User: The target is a DUF4440 domain-containing protein from Alphaproteobacteria: MDDDRVWNFETGLWKASEERYHERVDPECIMALSHAPYLFQGEAAVEAVTGTPEWDEVSFSNRSISRPQEGLIVVGYEVDAHKGDTRFRAACTSVYRRIEHEEWTVVQHAQIARDMADAG

The starting nanobody is: EVQLLESGGGLVQPGGSLRLSCAASGFDSRIPLESWVRQAPGKGPEWVSGIFRRTGTIYYADSVKGRFTISRDNSKNTLYLQMNSLRAEDTAVYYCARSLTLAIPDGYEYRGQGTLVTVSS

Folding the sequences together gives this model.
């Protein structure tokens, strides 16, 4: 999977519709997300991504790709997402595993939110 | 528009039990995670338990595992928290919450007014 396809695939994580996105998340996926309980795995990780807002705009910066072996891709990036008055910024990583020729699935995702948390 | 109303709080002795309820109206099917959050006097909010709507997968904070049970009744659109073996440190205002999980740092889009639980001898 070339670099442009990697970033299109990662954008799909942020803009997936409820109907199809869970097909891109591996059942063995582990996610560290910015919302309690923070660690999501198995079916909980698949379901967590169905809660993604329908963002109007999503952009990536400081992008990095590592291909440590065949069938394994590691990405790092900063995301900036907008919907109306809502903004979400984070530093993220994801790991992709090849299932079959031209098909890849997410097996890891992690976020460190960069928006200021309410001191509350 | 989602509206949440907690009930079932009260005064109970240590070792006792209470069952909290959270009735919801204006339900949004796209909100995947329903949670109980508590806030003790002088402290910040603490997440207690959550349940995913689609799969029924359940999570508990370590401080309540084995003592609390979250459940829901889909026909009544009601979330429950059964609290057993209550301790003084469980004293707090308890809120139900609904949240998006992936992209919101605090996670709580909707939150009720809360119900007070006091555990005192």
């Amino acid at each position: 999977m070339d670099d442009d396809r990697v970033w299109n695939f990662e954008t799909g994580l942020w803009k997936a519709s409820e109907e199809r996105y869970h097909e891109r998340v591996d059942p063995e996926c582990i996610m560290a997300l910015s919302h309690a309980p923070y660690l999501f795995q198995g079916e909980a990780a698949v379901e967590a991504v169905t809660g993604t807002p329908e963002w109007d705009e999503v952009s990536f910066s400081n992008r990095s790709i590592s291909r440590p072996q065949e069938g394994l891709i590691v990405v790092g990036y900063e995301v900036d997402a907008h919907k109306g008055d809502t903004r979400f910024r984070a530093a993220c990583t994801s790991v992709y595993r090849r299932i079959e020729h031209e098909e890849w699935t997410v097996v890891q995702h992690a976020q460190i939110a960069r928006d200021m948390a309410d001191a509350g | 528009e989602v509206q949440l109303l907690e009930s079932g709080g009260g005064l109970v002795q240590p070792g006792g039990s209470l069952r909290l309820s959270c009735a919801a109206s204006g339900f949004d099917s796209r909100i995947p995670l329903e949670s109980w959050v508590r806030q003790a006097p002088g402290k910040g909010p603490e997440w207690v338990s959550g349940i995913f709507r689609r799969t029924g997968t359940i999570y508990y904070a370590d401080s309540v595992k084995g003592r609390f049970t979250i459940s829901r009744d889909n026909s009544k659109n009601t979330l429950y928290l059964q609290m057993n073996s209550l301790r003084a440190e469980d004293t707090a205002v308890y809120y139900c919450a609904r949240s998006l999980t992936l992209a919101i740092p605090d996670g709580y889009e909707y939150r009720g007014q809360g119900t007070l639980v006091t555990v005192s001898s």

Where do they meet?

Model: The structures and binding effects are all predictions, so they may be mistaken. With each chain numbered sequentially, the binder's CDR2 lies against target Phe40 and the helix bearing Ala44 and Glu47. CDR3 reaches the target's loops around His35 and Pro53, and Phe88 on a strand.

User: What does Tyr59→Ser do in the binder's CDR2?

Model: The mutant ranks worse than the start. Tyr59 rests against target Pro37 and Ala44, a span probably too wide for serine, and no reliable pose emerges.

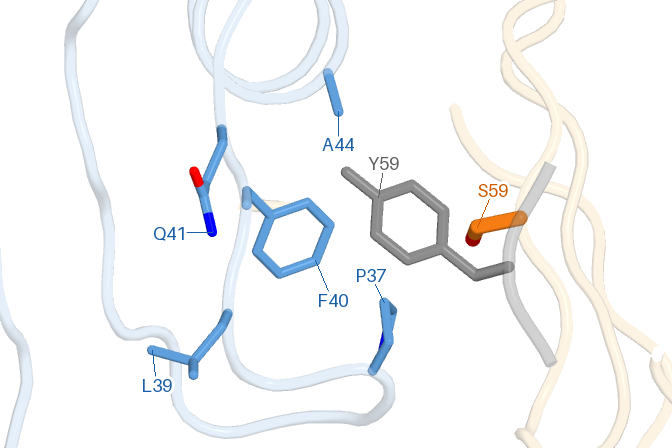
Tyr59→Ser near target Pro37 and Ala44, with the old side chain gray, the new one orange and target residues blue. Throughout, dashed lines are the polar contacts of just the one model drawn; the description keeps to bonds found in a majority of the models.

User: And Phe52→His, in the same loop?

Model: It ranks lower. Phe52 touches target Phe40, Ala44 and Glu47. Histidine leaves the placement uncertain and may be too polar for this patch.

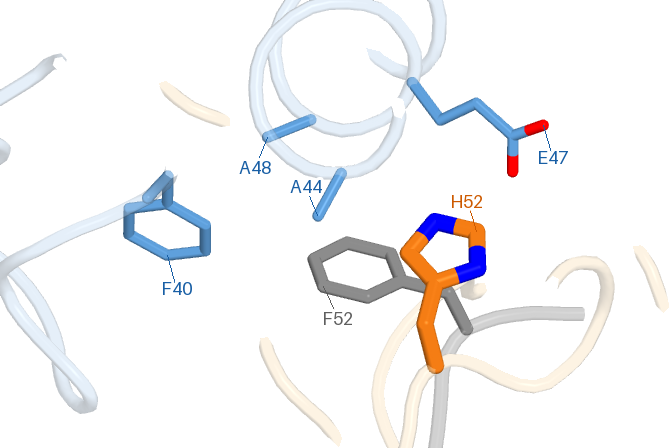
Phe52→His beside target Phe40, Ala44 and Glu47.

User: What about Ile104→Glu in CDR3?

Model: The swap is predicted to be damaging. Ile104 only grazes target Ser34, His35 and Phe88, so the added charge may matter more than lost packing, though there is no dependable pose to check.

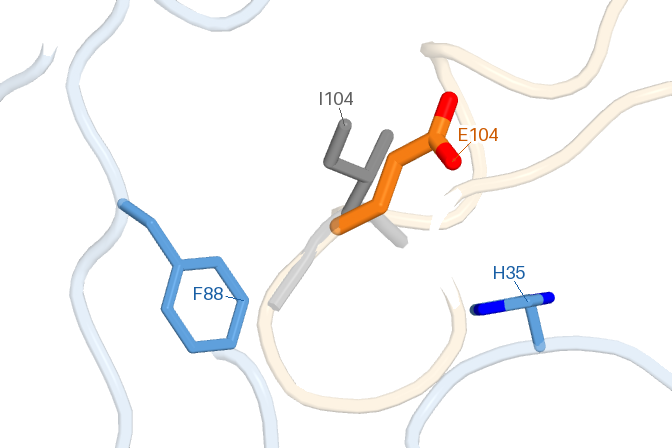
Ile104→Glu beside target His35 and Phe88.

User: How does Phe52→Tyr fare?

Model: It ranks worse, with no settled pose. The ring remains, but its new hydroxyl may fit poorly against target Phe40 and Ala44.

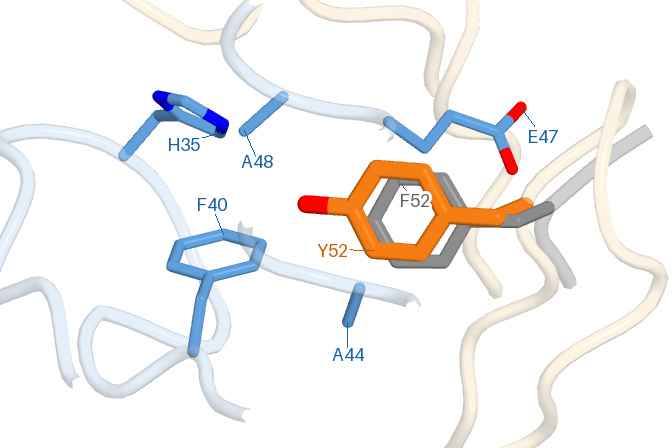
Phe52→Tyr near target Phe40, Ala44 and Glu47.

User: And Pro105→Asn + Tyr108→Arg in CDR3?

Model: The pair ranks lower, so the start remains the running best. Pro105 lies against target Phe88, while Tyr108 has no consistent partner. The mutant cannot be placed reliably, and neither swap can be blamed alone.

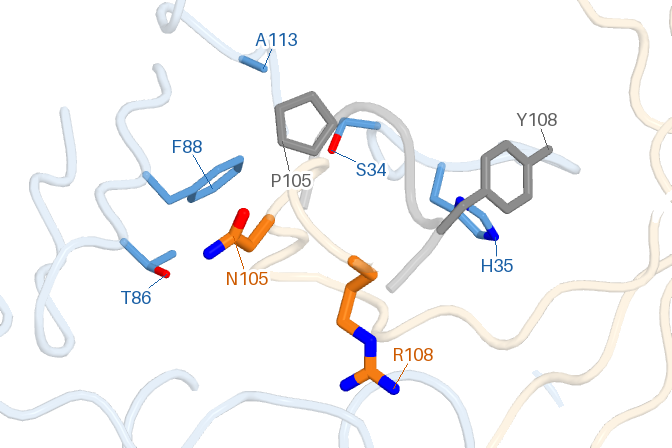
Pro105→Asn + Tyr108→Arg laid onto the earlier pose, near target His35 and Phe88.

User: What does Ala103→Thr do in CDR3?

Model: It ranks better and becomes the running best. Alanine touches target Trp55 and Phe88, whereas threonine keeps only Phe88. However, binder Phe52, Thr55 and Thr57 gain contacts with target Ala48, Glu43 and Ala44 respectively, so the benefit may come from how CDR2 settles on the helix.

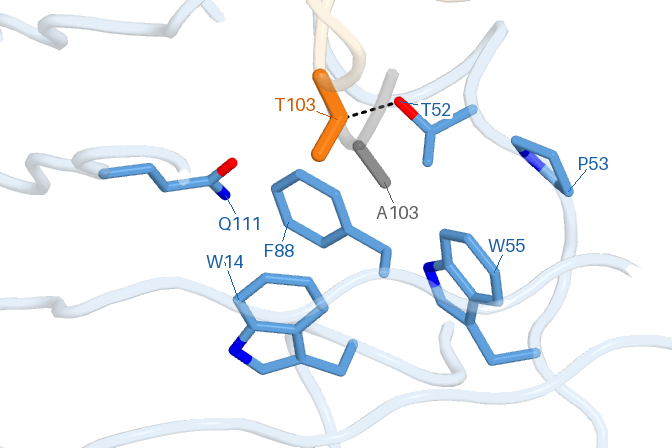
Ala103→Thr near target Trp55 and Phe88.

User: And its neighbour, Leu102→Ile?

Model: This is predicted to be tolerated, with no gain to carry forward. In the running best, Leu102 contacts target His35, Phe40 and Ala48, with a hydrogen bond between its backbone and that of His35. Isoleucine, similarly hydrophobic, preserves all this and adds target Leu33.

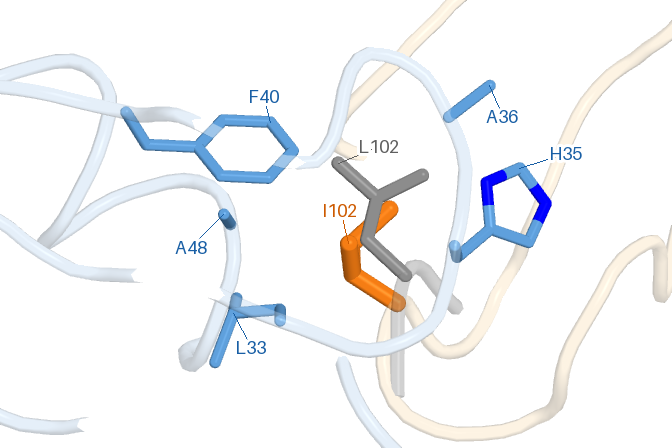
Leu102→Ile among target Leu33, His35, Phe40 and Ala48.

User: What about Pro105→Ser?

Model: It ranks about level and is not kept. Proline now meets target Ser34, Ala113 and Met116. Serine retains only Ser34, suggesting that the other two contacts contribute little.

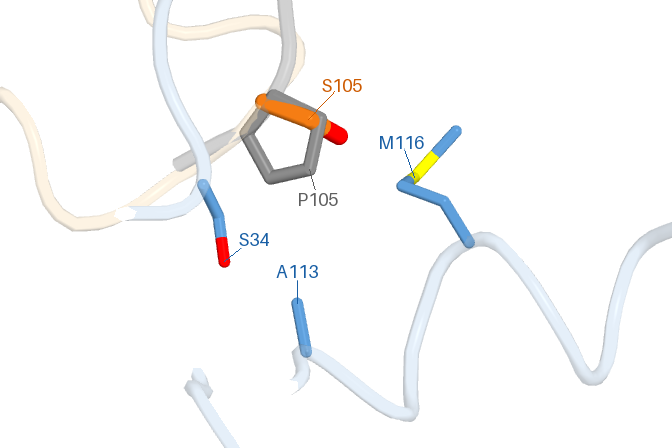
Pro105→Ser near target Ser34, Ala113 and Met116.

User: How does Tyr108→Ser compare?

Model: It ranks far worse. Tyr108 now leans on target His35, and serine yields no trustworthy pose. The large ring probably helps brace CDR3 against that loop.

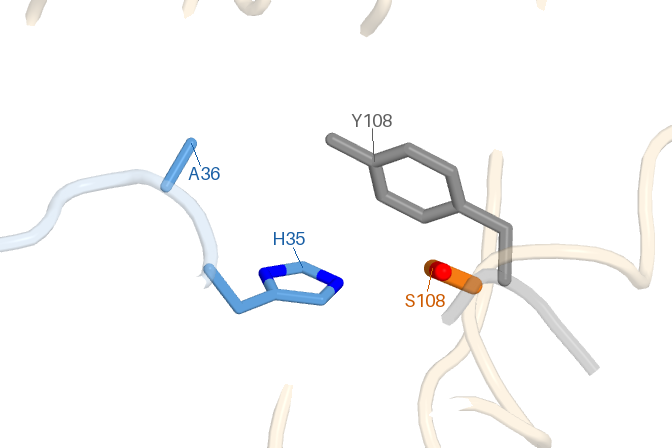
Tyr108→Ser laid onto the earlier pose, beside target His35 and Ala36.

User: And Ser99→Gln in CDR3?

Model: The ranking is essentially unchanged, so serine stays. Both polar residues touch target His35 and hydrogen-bond to it. An added contact between binder Thr101 and target Pro53 brings no evident benefit.

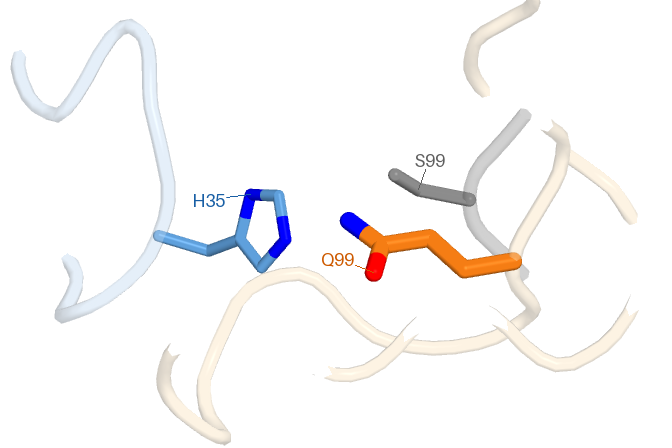
Ser99→Gln beside target His35.

User: What happens with Leu102→Lys?

Model: It is predicted to be severely damaging. Leucine nestles against target His35, Phe40 and Ala48, while lysine gives no convincing pose. Burying a charge in such largely nonpolar surroundings is probably costly.

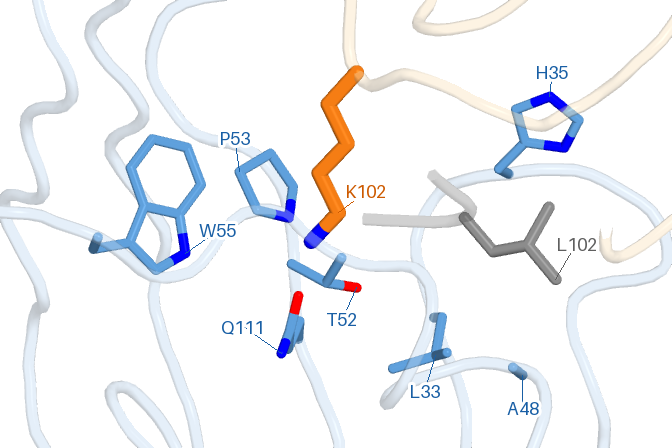
Leu102→Lys laid onto the earlier pose, near target Leu33, His35 and Ala48.

User: And Phe52→Leu in CDR2?

Model: This mutant ranks far higher and becomes the running best, retaining Thr103. Leucine keeps target Phe40 and Glu47 and trades Ala48 for Ala44. Binder Thr55, Tyr59 and Thr101 also gain packing against target Glu47, Phe40 and Pro53 respectively. A smaller hydrophobic side chain may seat the loop better, without the polarity of histidine or tyrosine.

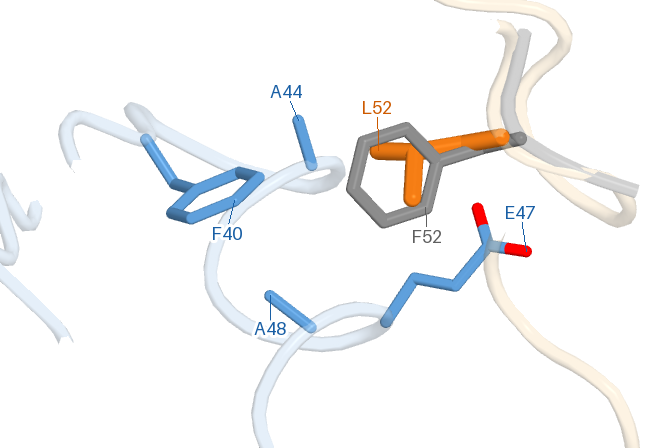
Phe52→Leu beside target Phe40, Ala44, Glu47 and Ala48.

User: What about Thr57→Ile, also in CDR2?

Model: It ranks about the same and is left behind. Either residue touches target Ala44, so extra hydrophobic bulk seems unnecessary. Contacts elsewhere with target Phe40, Glu47 and Ala113 drop away without a clear penalty.

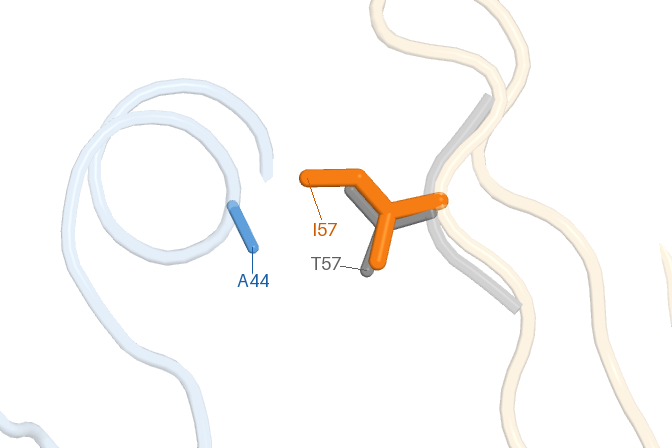
Thr57→Ile beside target Ala44.

User: And Leu33→Tyr in the binder's CDR1?

Model: The swap is predicted to be tolerated but is not adopted. Leucine skims target His35, Ala36 and Pro37, and tyrosine sits more fully against the last two. More contact alone does not lift the ranking.

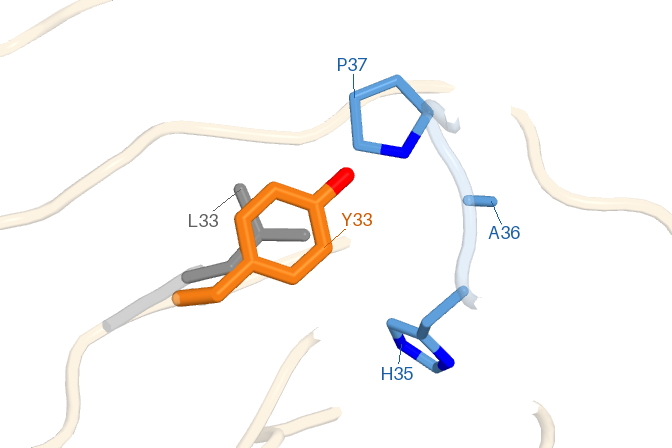
Binder Leu33→Tyr near target His35, Ala36 and Pro37.

User: How does Arg54→Lys + Tyr59→Val do in CDR2?

Model: It ranks lower. Lysine keeps arginine's packing and backbone hydrogen bond with target Glu47, but the salt bridge moves from target Glu43 to Glu18. Valine holds target Pro37 and loses Phe40. That loss would fit the result for serine at 59, though either swap could be responsible.

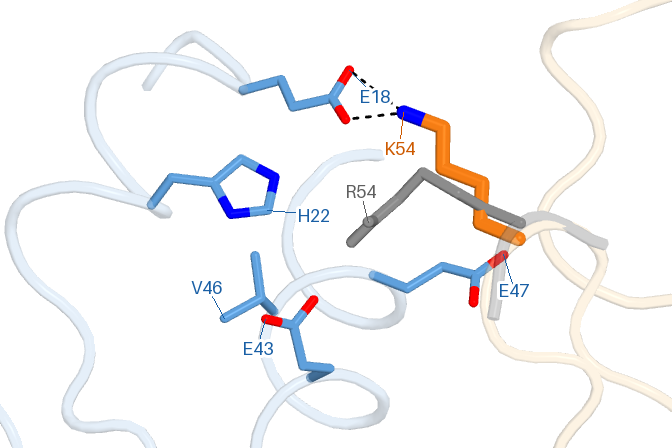
Arg54→Lys near target Glu18, Glu43 and Glu47.

User: And Leu100→Tyr + Ile104→Gln in CDR3?

Model: The pair is predicted to be advantageous and joins the running best. Leu100 merely brushes target Gly51, whereas tyrosine spreads across Gly51, Thr52 and Pro53. At 104, glutamine keeps target Phe88 and exchanges Trp55 and Met116 for Thr86.

The pose also shifts. Binder Arg30 forms a salt bridge with target Glu54, and binder Thr101 leaves target Pro53 to touch Phe40 and hydrogen-bond to the Ala48 backbone. Binder Ser99 loses its hold on target His35. Broader coverage of the target loop may help, but neither swap can be credited separately.

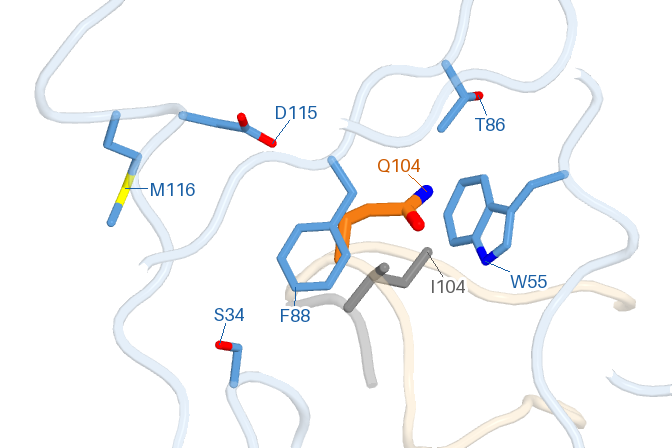
Ile104→Gln near target Trp55, Thr86, Phe88 and Met116.

User: What does Ser99→Tyr do?

Model: It ranks far lower. Serine now hardly reaches target His35, while tyrosine presses against it in a shifted pose. Binder Leu102 gains contact with His35 too, and binder Arg54 pairs with target Glu18. But binder Arg30, Leu33 and Tyr100 lose target Glu54, Pro37 and Gly51 respectively. The rigid ring may lever the binder out of position.

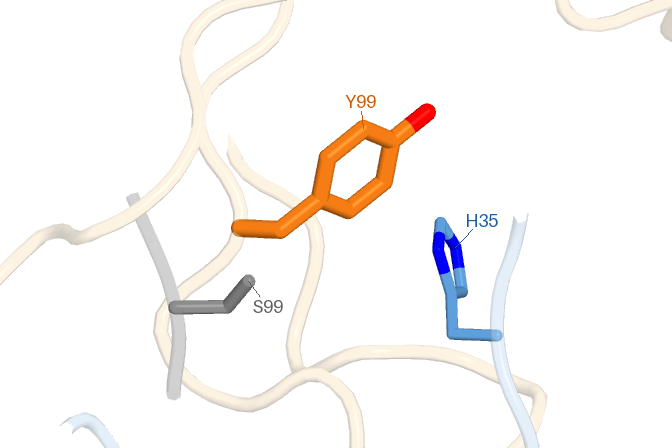
Ser99→Tyr beside target His35.

User: And Pro105→Tyr?

Model: This ranks worse. Proline fits against target Ser34 and Ala113, whereas tyrosine makes only glancing contact with Ser34 and His35, perhaps because it is too bulky. A new salt bridge from binder Glu109 to target Lys83 does not appear to compensate.

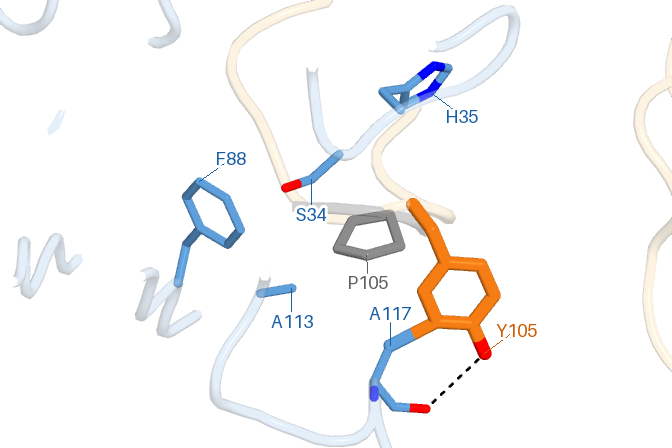
Pro105→Tyr near target Ser34, His35 and Ala113.

User: Which design ranks highest overall?

Model: The one carrying Phe52→Leu + Leu100→Tyr + Ala103→Thr + Ile104→Gln, which ranks far better than the start and has a confidently predicted interface: EVQLLESGGGLVQPGGSLRLSCAASGFDSRIPLESWVRQAPGKGPEWVSGILRRTGTIYYADSVKGRFTISRDNSKNTLYLQMNSLRAEDTAVYYCARSYTLTQPDGYEYRGQGTLVTVSS

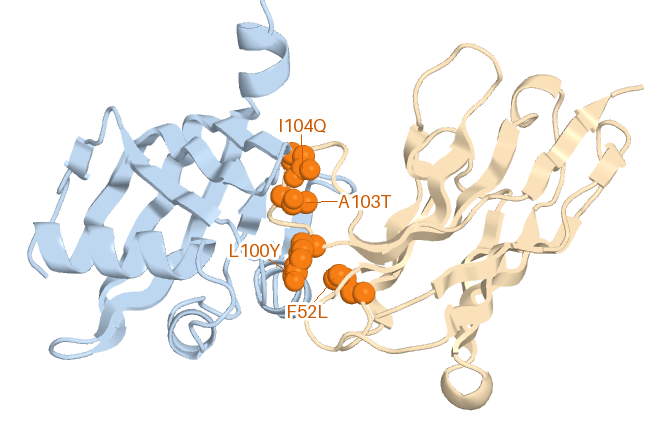
The final complex, with the target pale blue, the binder pale orange and the changed side chains as orange spheres.

User: What does this target want from a binder?

Model: The predictions favor a CDR2 fitted closely to target Phe40 and the adjoining helix. That means leucine at binder position 52, tyrosine at 59, and backbone hydrogen bonds from 53 to 55 to target Glu47.

In CDR3, they favor hydrophobic leucine or isoleucine at 102, threonine at 103, Tyr100 together with Gln104, and the Tyr108 ring against target His35. Binder positions 33 and 57 appear more permissive.

They argue against histidine or tyrosine at 52, lysine at 102, glutamate at 104, small replacements at 59 or 108, and bulky rings at 99 or 105.